The starting design is a 116-residue nanobody directed at a DUF2794 domain-containing protein from Alphaproteobacteria. It sits against a helical stretch of the target and reaches across to a neighbouring strand. All structures and binding outcomes described here are computed predictions, and none comes from an experiment.

Target sequence: MSDVLSFDDHPPARPVLANRPGRDLATIFFDRRELRLILDIYGYMVARGEWRDYAIGQHRDSCTFAVFRRTADGALYRIRKEPALANRQGAYSVVSASGQVLKRGRELAQVLKVFDKKRLRVVD

Starting binder sequence: QLQLVESGGGLVQAGGSLRLSCTASGSQLLMGWFRQGPGKEREFVAVINVESGKTYYVDSVKGRFTISRDNAKNTLYLQMNSLKSEDTAVYYCAAIPDDYTLSTYWGKGTRVTVSS

This is the structural model for those sequences.
């Protein structure tokens, strides 16, 4: 049983039951500090009209914050946490709609800077 | 369950001001204002990240509207100055609660009418 509410005015079936730390040790979450950083960029991009909706994915090996212009169009980007890579290329990444890793690193704040510049808006 | 109660809407002449309030139950991560004008889709107005204090606005209201929050009263404000007829809309408070659902909740809305 899961629902994801968005800023869109579409009625959800049911609320998503969040996993608490310690109730499902096999599920990866964003912690409060990570969510603060993600929601800062989310608010910024919503204000620019580039993002209108989001969805949370929580899995055994990863979690994602997916962002959408329209839910029907699929995710524009996924902000992803993969703890297994923390001591390698880094746990955090931003992934494009095509599945390309646009930036990876050990510091979420640094990875999210991929959205601060015109790099993602140059050339297409 | 998060409850959001808006107030402060009304009729005002162009150039005038209004302040909207939204009282929330519980703790929130993100709060904001949206509006829906006659025959239009609901659009973003302003947002505040409760923990960081960062605010963002749609371009059409920058310099005229100010979003703010009184943490002690758990109340979100929208100060609307230099109102224009195109600001006429039902204004909705929205929030993402500080619980792991990360669901967005909406108020019932408060009507703002700006007459020329």

Binder Asn49, Ser52 and Lys54 converge on target Asp40, while binder Glu51 and Asp98 form salt bridges with target Arg32. Binder Leu29 and Leu30 rest on target Leu39, and binder Phe44, Val47 and Tyr56 cover the helix further along. Binder Ile96, Leu102 and Thr104 meet the strand at target Tyr54.

Each candidate is made from the best design so far, called the template, and compared with it. Its changes carry forward only if it scores above that template.

## Candidate 1: position 102

Isoleucine goes in place of binder Leu102, which touches target Leu35 and Ile56 and makes a backbone hydrogen bond to target Tyr54. The candidate scores below the template. Isoleucine keeps these contacts, but the binder shifts, and despite small packing gains elsewhere its Asn49 and Ser52 lose their hydrogen bonds to target Asp40. Branching nearer the backbone may force this repositioning.

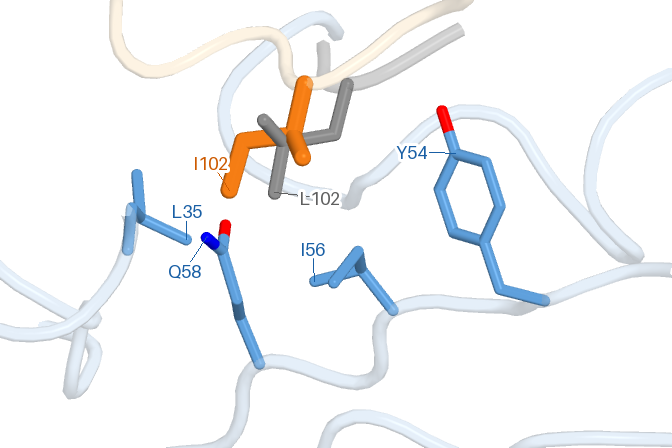
Isoleucine (orange) in place of binder Leu102 (gray), with target Leu35, Tyr54, Ile56 and Gln58 in blue. Here and below, any dashes link polar atoms that lie close in one sampled model; some don't hold up in repeat predictions, and the text doesn't count them.

## Candidate 2: positions 49 and 56

The binder takes tyrosine in place of Asn49, which hydrogen-bonds to target Asp40 and the Arg36 backbone, and asparagine in place of Tyr56, which covers target Gly43, Tyr44 and Ala47. Predicted affinity is far lower. No reliable binding arrangement emerges. Crowding at the polar site, loss of the ring over the helix, or both could be responsible.

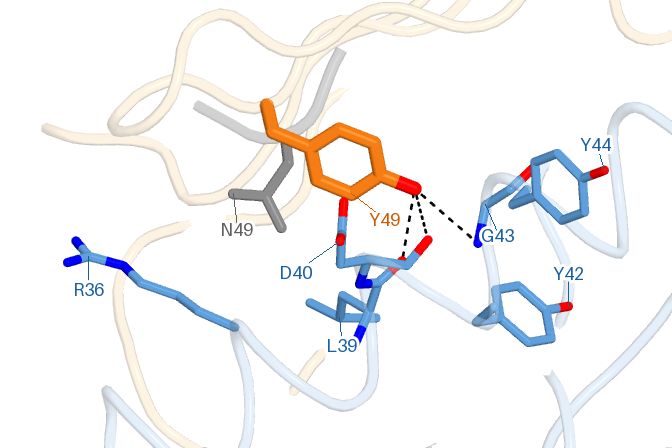
Tyrosine in place of binder Asn49, with target Arg36, Leu39 and Asp40.

## Candidate 3: position 30

Isoleucine stands in place of binder Leu30, which nestles against target Leu39 and Tyr42. This change is predicted to be strongly deleterious, and the binder can no longer be placed with confidence. Because the two side chains are hydrophobic isomers, shape is the likely cause.

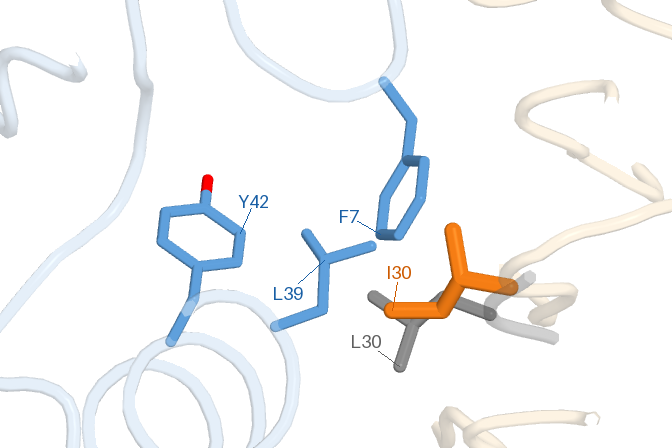
Isoleucine in place of binder Leu30, with target Phe7, Leu39 and Tyr42.

## Candidate 4: positions 49 and 100

Here the binder has glutamate in place of Asn49, a partner of target Arg36 and Asp40, and asparagine in place of Tyr100, which grazes target Phe30. It is a much poorer predicted binder. Its position is uncertain, so repulsion between glutamate and target Asp40 is only an inference, and the second change may contribute.

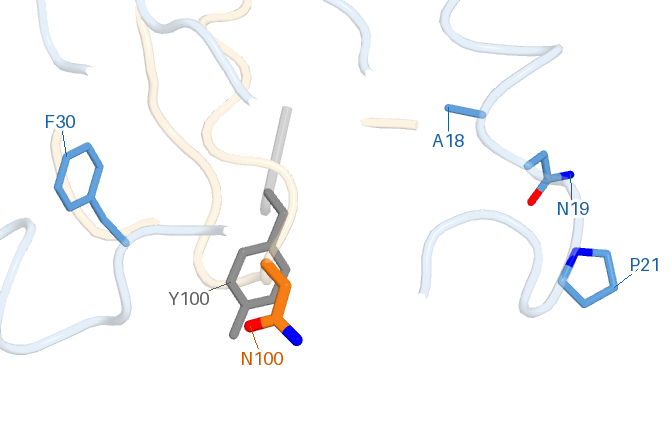
Asparagine in place of binder Tyr100, with target Asn19, Pro21 and Phe30.

## Candidate 5: positions 30 and 52

Glutamine goes in place of binder Leu30, the contact for target Leu39 and Tyr42. Histidine goes in place of binder Ser52, which touches target Arg36 and hydrogen-bonds to target Asp40. The pair scores far below the template and yields no dependable structure. A polar group in a hydrophobic patch and a ring in a serine-sized space are both plausible liabilities.

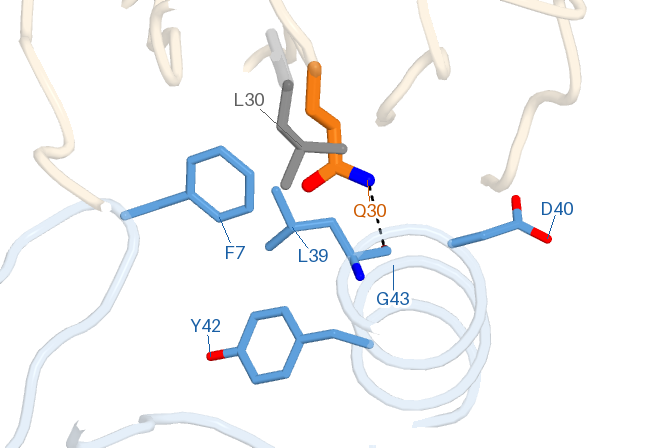
Glutamine in place of binder Leu30, with target Phe7, Leu39 and Tyr42.

## Candidate 6: positions 52 and 104

The binder receives lysine in place of Ser52, which meets target Arg36 and Asp40, and tryptophan in place of Thr104, which hydrogen-bonds to target Tyr54. It is far inferior by the score. Tryptophan reaches target Phe7 and Tyr42, but lysine finds no lasting partner. The binder moves: its Tyr56 gains a hydrogen bond to target Asp40, while its Asn49 loses its hydrogen bonds and its Glu51 its salt bridge. The new contacts apparently cannot repay these polar losses.

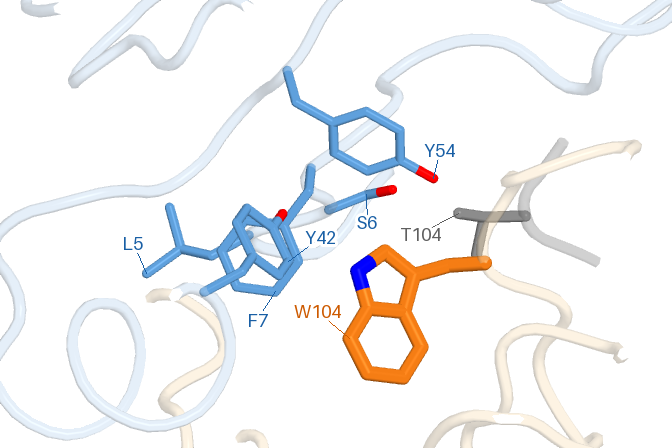
Tryptophan in place of binder Thr104, with target Phe7, Tyr42 and Tyr54.

## Candidate 7: positions 54 and 100

Tyrosine stands in place of binder Lys54, a salt-bridge partner of target Asp40, and methionine in place of binder Tyr100, which brushes target Phe30. Predicted affinity is much lower. The complex is too uncertain to interpret, although removing the positive charge beside target Asp40 is a reasonable suspect.

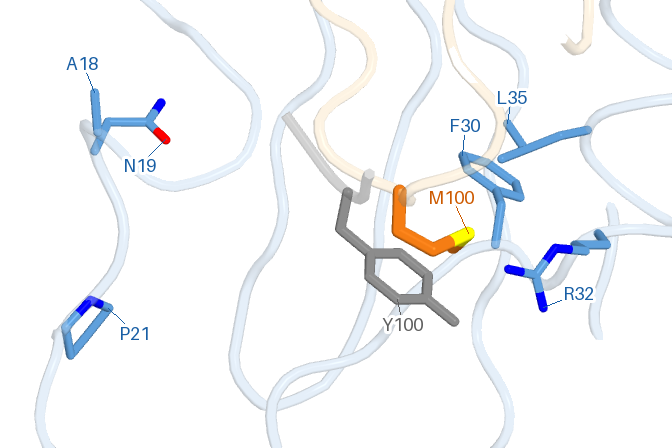
Methionine in place of binder Tyr100, with target Phe30, Arg32 and Leu35.

## Candidate 8: positions 56 and 98

This binder has leucine in place of Tyr56, which lies over target Gly43, Tyr44 and Ala47, and threonine in place of Asp98, which pairs with target Arg32. Together they are predicted to be highly deleterious, leaving no trustworthy contacts. Glycine leaves a flat patch on a helix, which a ring may cover better than leucine does, but the two changes cannot be separated.

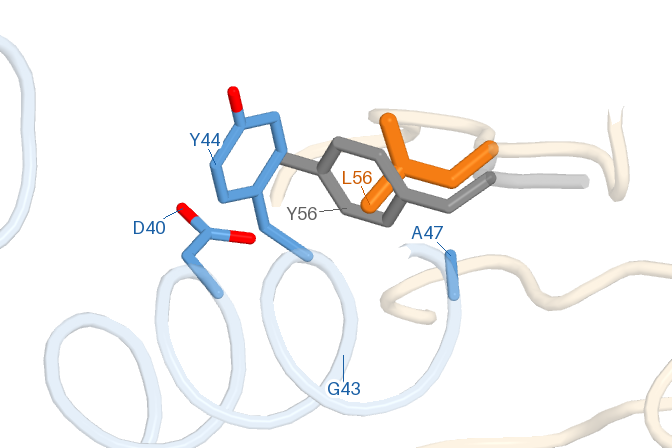
Leucine in place of binder Tyr56, with target Gly43, Tyr44 and Ala47.

## Candidate 9: position 30

Valine goes in place of binder Leu30, against target Leu39 and Tyr42. The result is a far poorer predicted binder, with no well-defined placement. Valine and isoleucine both branch at the first side-chain carbon, which suggests that this patch needs leucine's more distant fork.

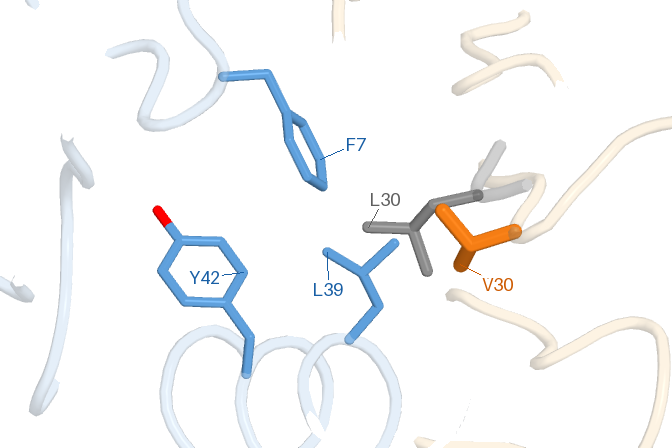
Valine in place of binder Leu30, with target Phe7, Leu39 and Tyr42.

## Candidate 10: positions 51 and 101

Tyrosines go in place of binder Glu51, which pairs with target Arg32 and touches target Arg36, and binder Thr101, which has no regular partner. The candidate is inferior by the score. Binder Tyr101 hydrogen-bonds to target Arg23, but Tyr51 keeps only the contact with target Arg36. The binder shifts, and its Asn49 loses the bond to target Asp40. The lost polar contacts probably outweigh the new one.

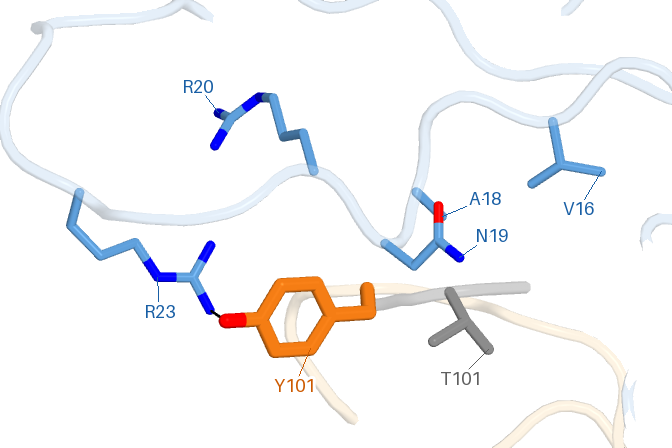
Tyrosine in place of binder Thr101, with target Asn19, Arg20 and Arg23.

## Candidate 11: positions 49 and 52

Tyrosines stand in place of binder Asn49 and Ser52, both of which engage target Arg36 and Asp40. This version scores far below the template. How it would dock is unclear; two large rings probably cannot fit where short polar groups approach the helix closely.

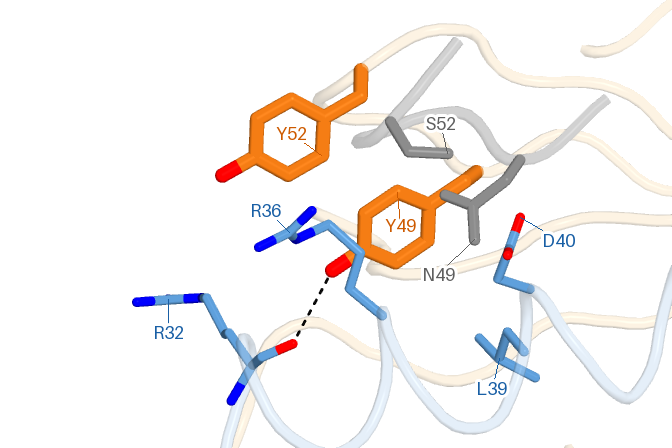
Tyrosines in place of binder Asn49 and Ser52, with target Arg36, Leu39 and Asp40.

## Candidate 12: positions 52 and 101

The binder takes arginine in place of Ser52, which contacts target Arg36 and Asp40, and tyrosine in place of the unengaged Thr101. Predicted affinity is far lower, and the binding geometry is unresolved. Arginine could in principle pair with target Asp40, but it may be too bulky here or be repelled by target Arg36.

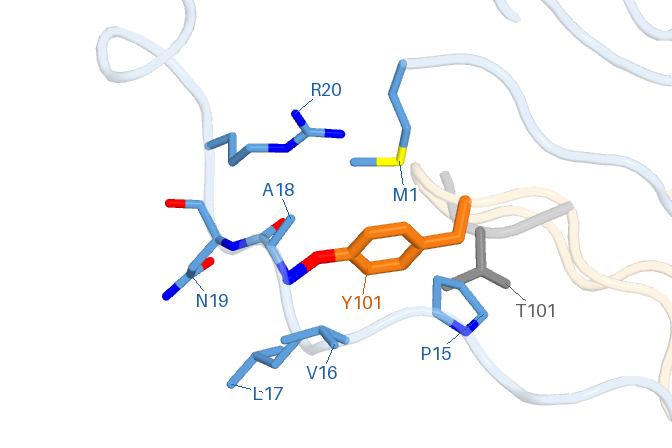
Tyrosine in place of binder Thr101, with target Val16, Ala18 and Arg20.

## Candidate 13: positions 98 and 101

Glutamine goes in place of binder Asp98, salt-bridged to target Arg32, and isoleucine in place of binder Thr101, which lacks a consistent contact. The candidate scores above the template and replaces it. The binder shifts, with glutamine only grazing target Arg32 and isoleucine only grazing target Ile56. These faint contacts do not explain the gain, but this salt bridge appears dispensable.

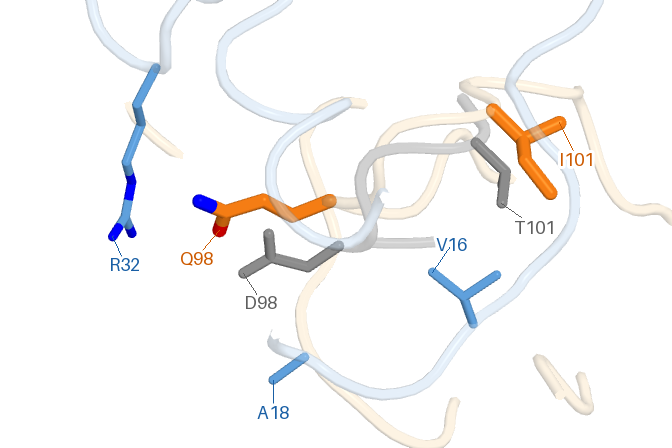
Glutamine and isoleucine in place of binder Asp98 and Thr101, with target Val16, Ala18 and Arg32.

## Candidate 14: positions 49 and 104

The binder has lysine in place of Asn49, hydrogen-bonded to target Arg36 and Asp40, and methionine in place of Thr104, which now bonds to target Tyr54 through both backbone and side chain. It is a much poorer predicted binder and has no credible docked structure. Lysine's charge suits target Asp40, yet its length may not, and methionine lacks threonine's hydroxyl.

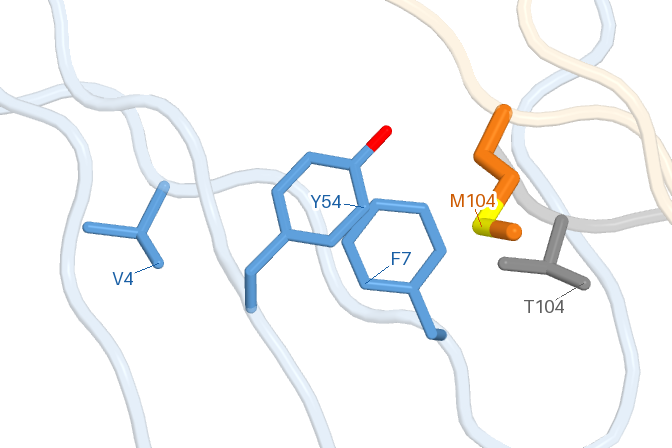
Methionine in place of binder Thr104, with target Val4, Phe7 and Tyr54.

## Candidate 15: position 51

Aspartate stands in place of binder Glu51, which lies against target Arg32 and Arg36 and forms a salt bridge with the former. The change is predicted to be beneficial and joins the template. Aspartate preserves those contacts as the binder resettles: its Leu29 now touches target Arg32, while its Tyr56 leaves target Ala47. The shorter acid may allow a closer fit at this end of the helix.

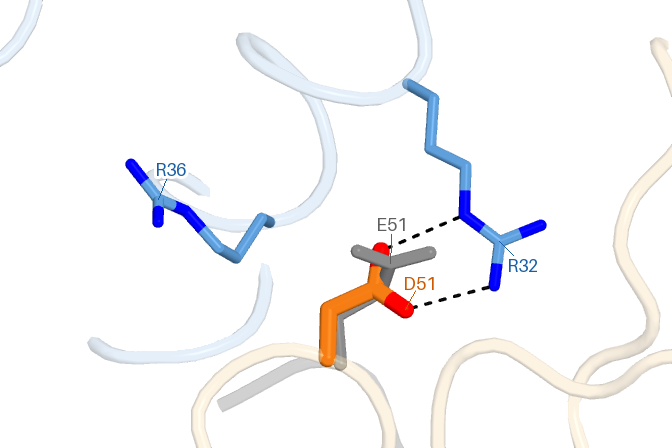
Aspartate in place of binder Glu51, with target Arg32 and Arg36.

## Candidate 16: positions 97 and 100

Alanine goes in place of binder Pro97, which has no stable target contact. Arginine goes in place of binder Tyr100, which in this template rests on target Phe29 and makes a backbone hydrogen bond to target Gln58. Predicted affinity is higher, and both changes are kept. Alanine remains unengaged, and arginine retains only the backbone bond. Binder Leu102 gains target Phe65, while binder Thr104 loses its backbone bond to target Tyr54. A subtle loop adjustment may be responsible, though neither change can be credited alone.

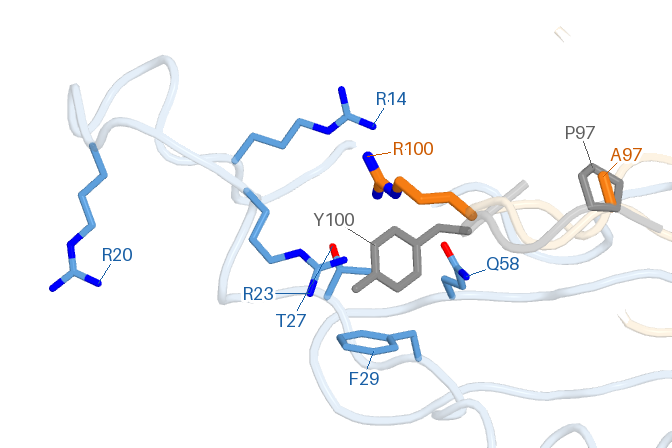
Alanine and arginine in place of binder Pro97 and Tyr100, with target Thr27, Phe29 and Gln58.

## Candidate 17: positions 47 and 96

The binder receives glutamine in place of Val47, which sits on target Gly43, and alanine in place of Ile96, which leans on target Tyr54. By the score it is far inferior. Its contacts cannot be assigned reliably, but weakening hydrophobic packing on the helix, the strand or both is a likely cause.

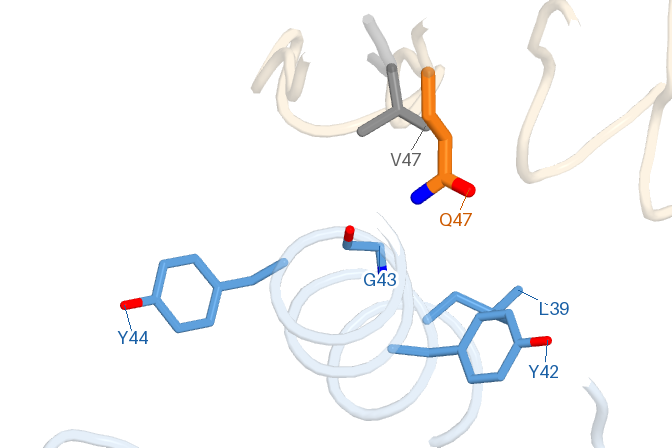
Glutamine in place of binder Val47, with target Tyr42, Gly43 and Tyr44.

## Candidate 18: positions 100 and 101

Glutamate stands in place of binder Arg100, with its backbone bond to target Gln58, and methionine in place of binder Ile101, which skims target Ile56. The pair is predicted to be roughly neutral, so the template stays. Both contacts persist, and glutamate adds a salt bridge to target Arg23. That bridge may be too exposed to water to contribute much.

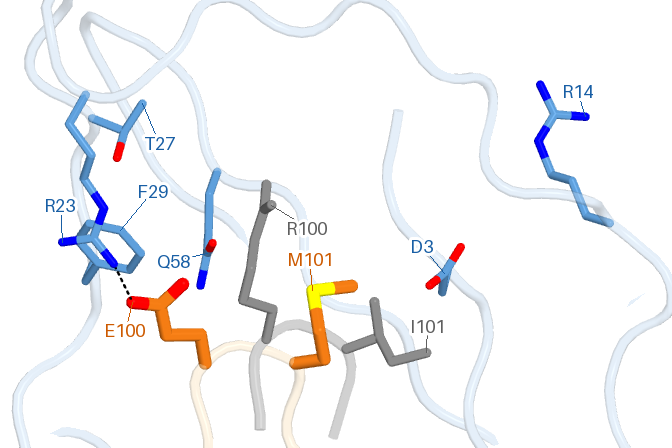
Glutamate and methionine in place of binder Arg100 and Ile101, with target Arg23, Phe29 and Gln58.

## The resulting design

Candidate 16 is the best of the series, scoring far above the start with a confidently predicted interface. It differs from the starting binder by Asp51, Ala97, Gln98, Arg100 and Ile101.

Final binder sequence: QLQLVESGGGLVQAGGSLRLSCTASGSQLLMGWFRQGPGKEREFVAVINVDSGKTYYVDSVKGRFTISRDNAKNTLYLQMNSLKSEDTAVYYCAAIAQDRILSTYWGKGTRVTVSS

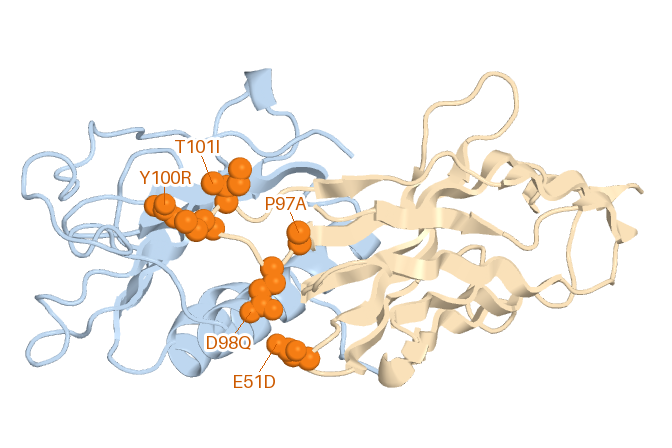
The final complex, with the target pale blue, the binder pale orange and the side chains that differ from the start as orange spheres.

## What the target asks of a binder

The predictions favor compact polar groups around target Asp40: binder Asn49 and Ser52 for hydrogen bonds, with Lys54 supplying the opposite charge. Target Arg32 is best served by a short acid at binder position 51, and in the final model it also hydrogen-bonds to the binder's neutral Gln98.

They also favor closely fitted hydrophobic side chains. Leucine is preferred at binder position 30, against target Leu39 and Tyr42, and at 102, against target Leu35, Ile56 and Phe65. The best design keeps binder Val47 and Tyr56 over target Gly43, and binder Ile96 and Thr104 at target Tyr54. These four binder positions, like 49, 52 and 54, were changed only in pairs, so their individual weights are uncertain.

The predictions argue against larger residues at binder positions 49 and 52, branching near the backbone at 30 and 102, and trading the central polar network for peripheral contacts. The most room for variation appears at binder positions 97, 98, 100 and 101.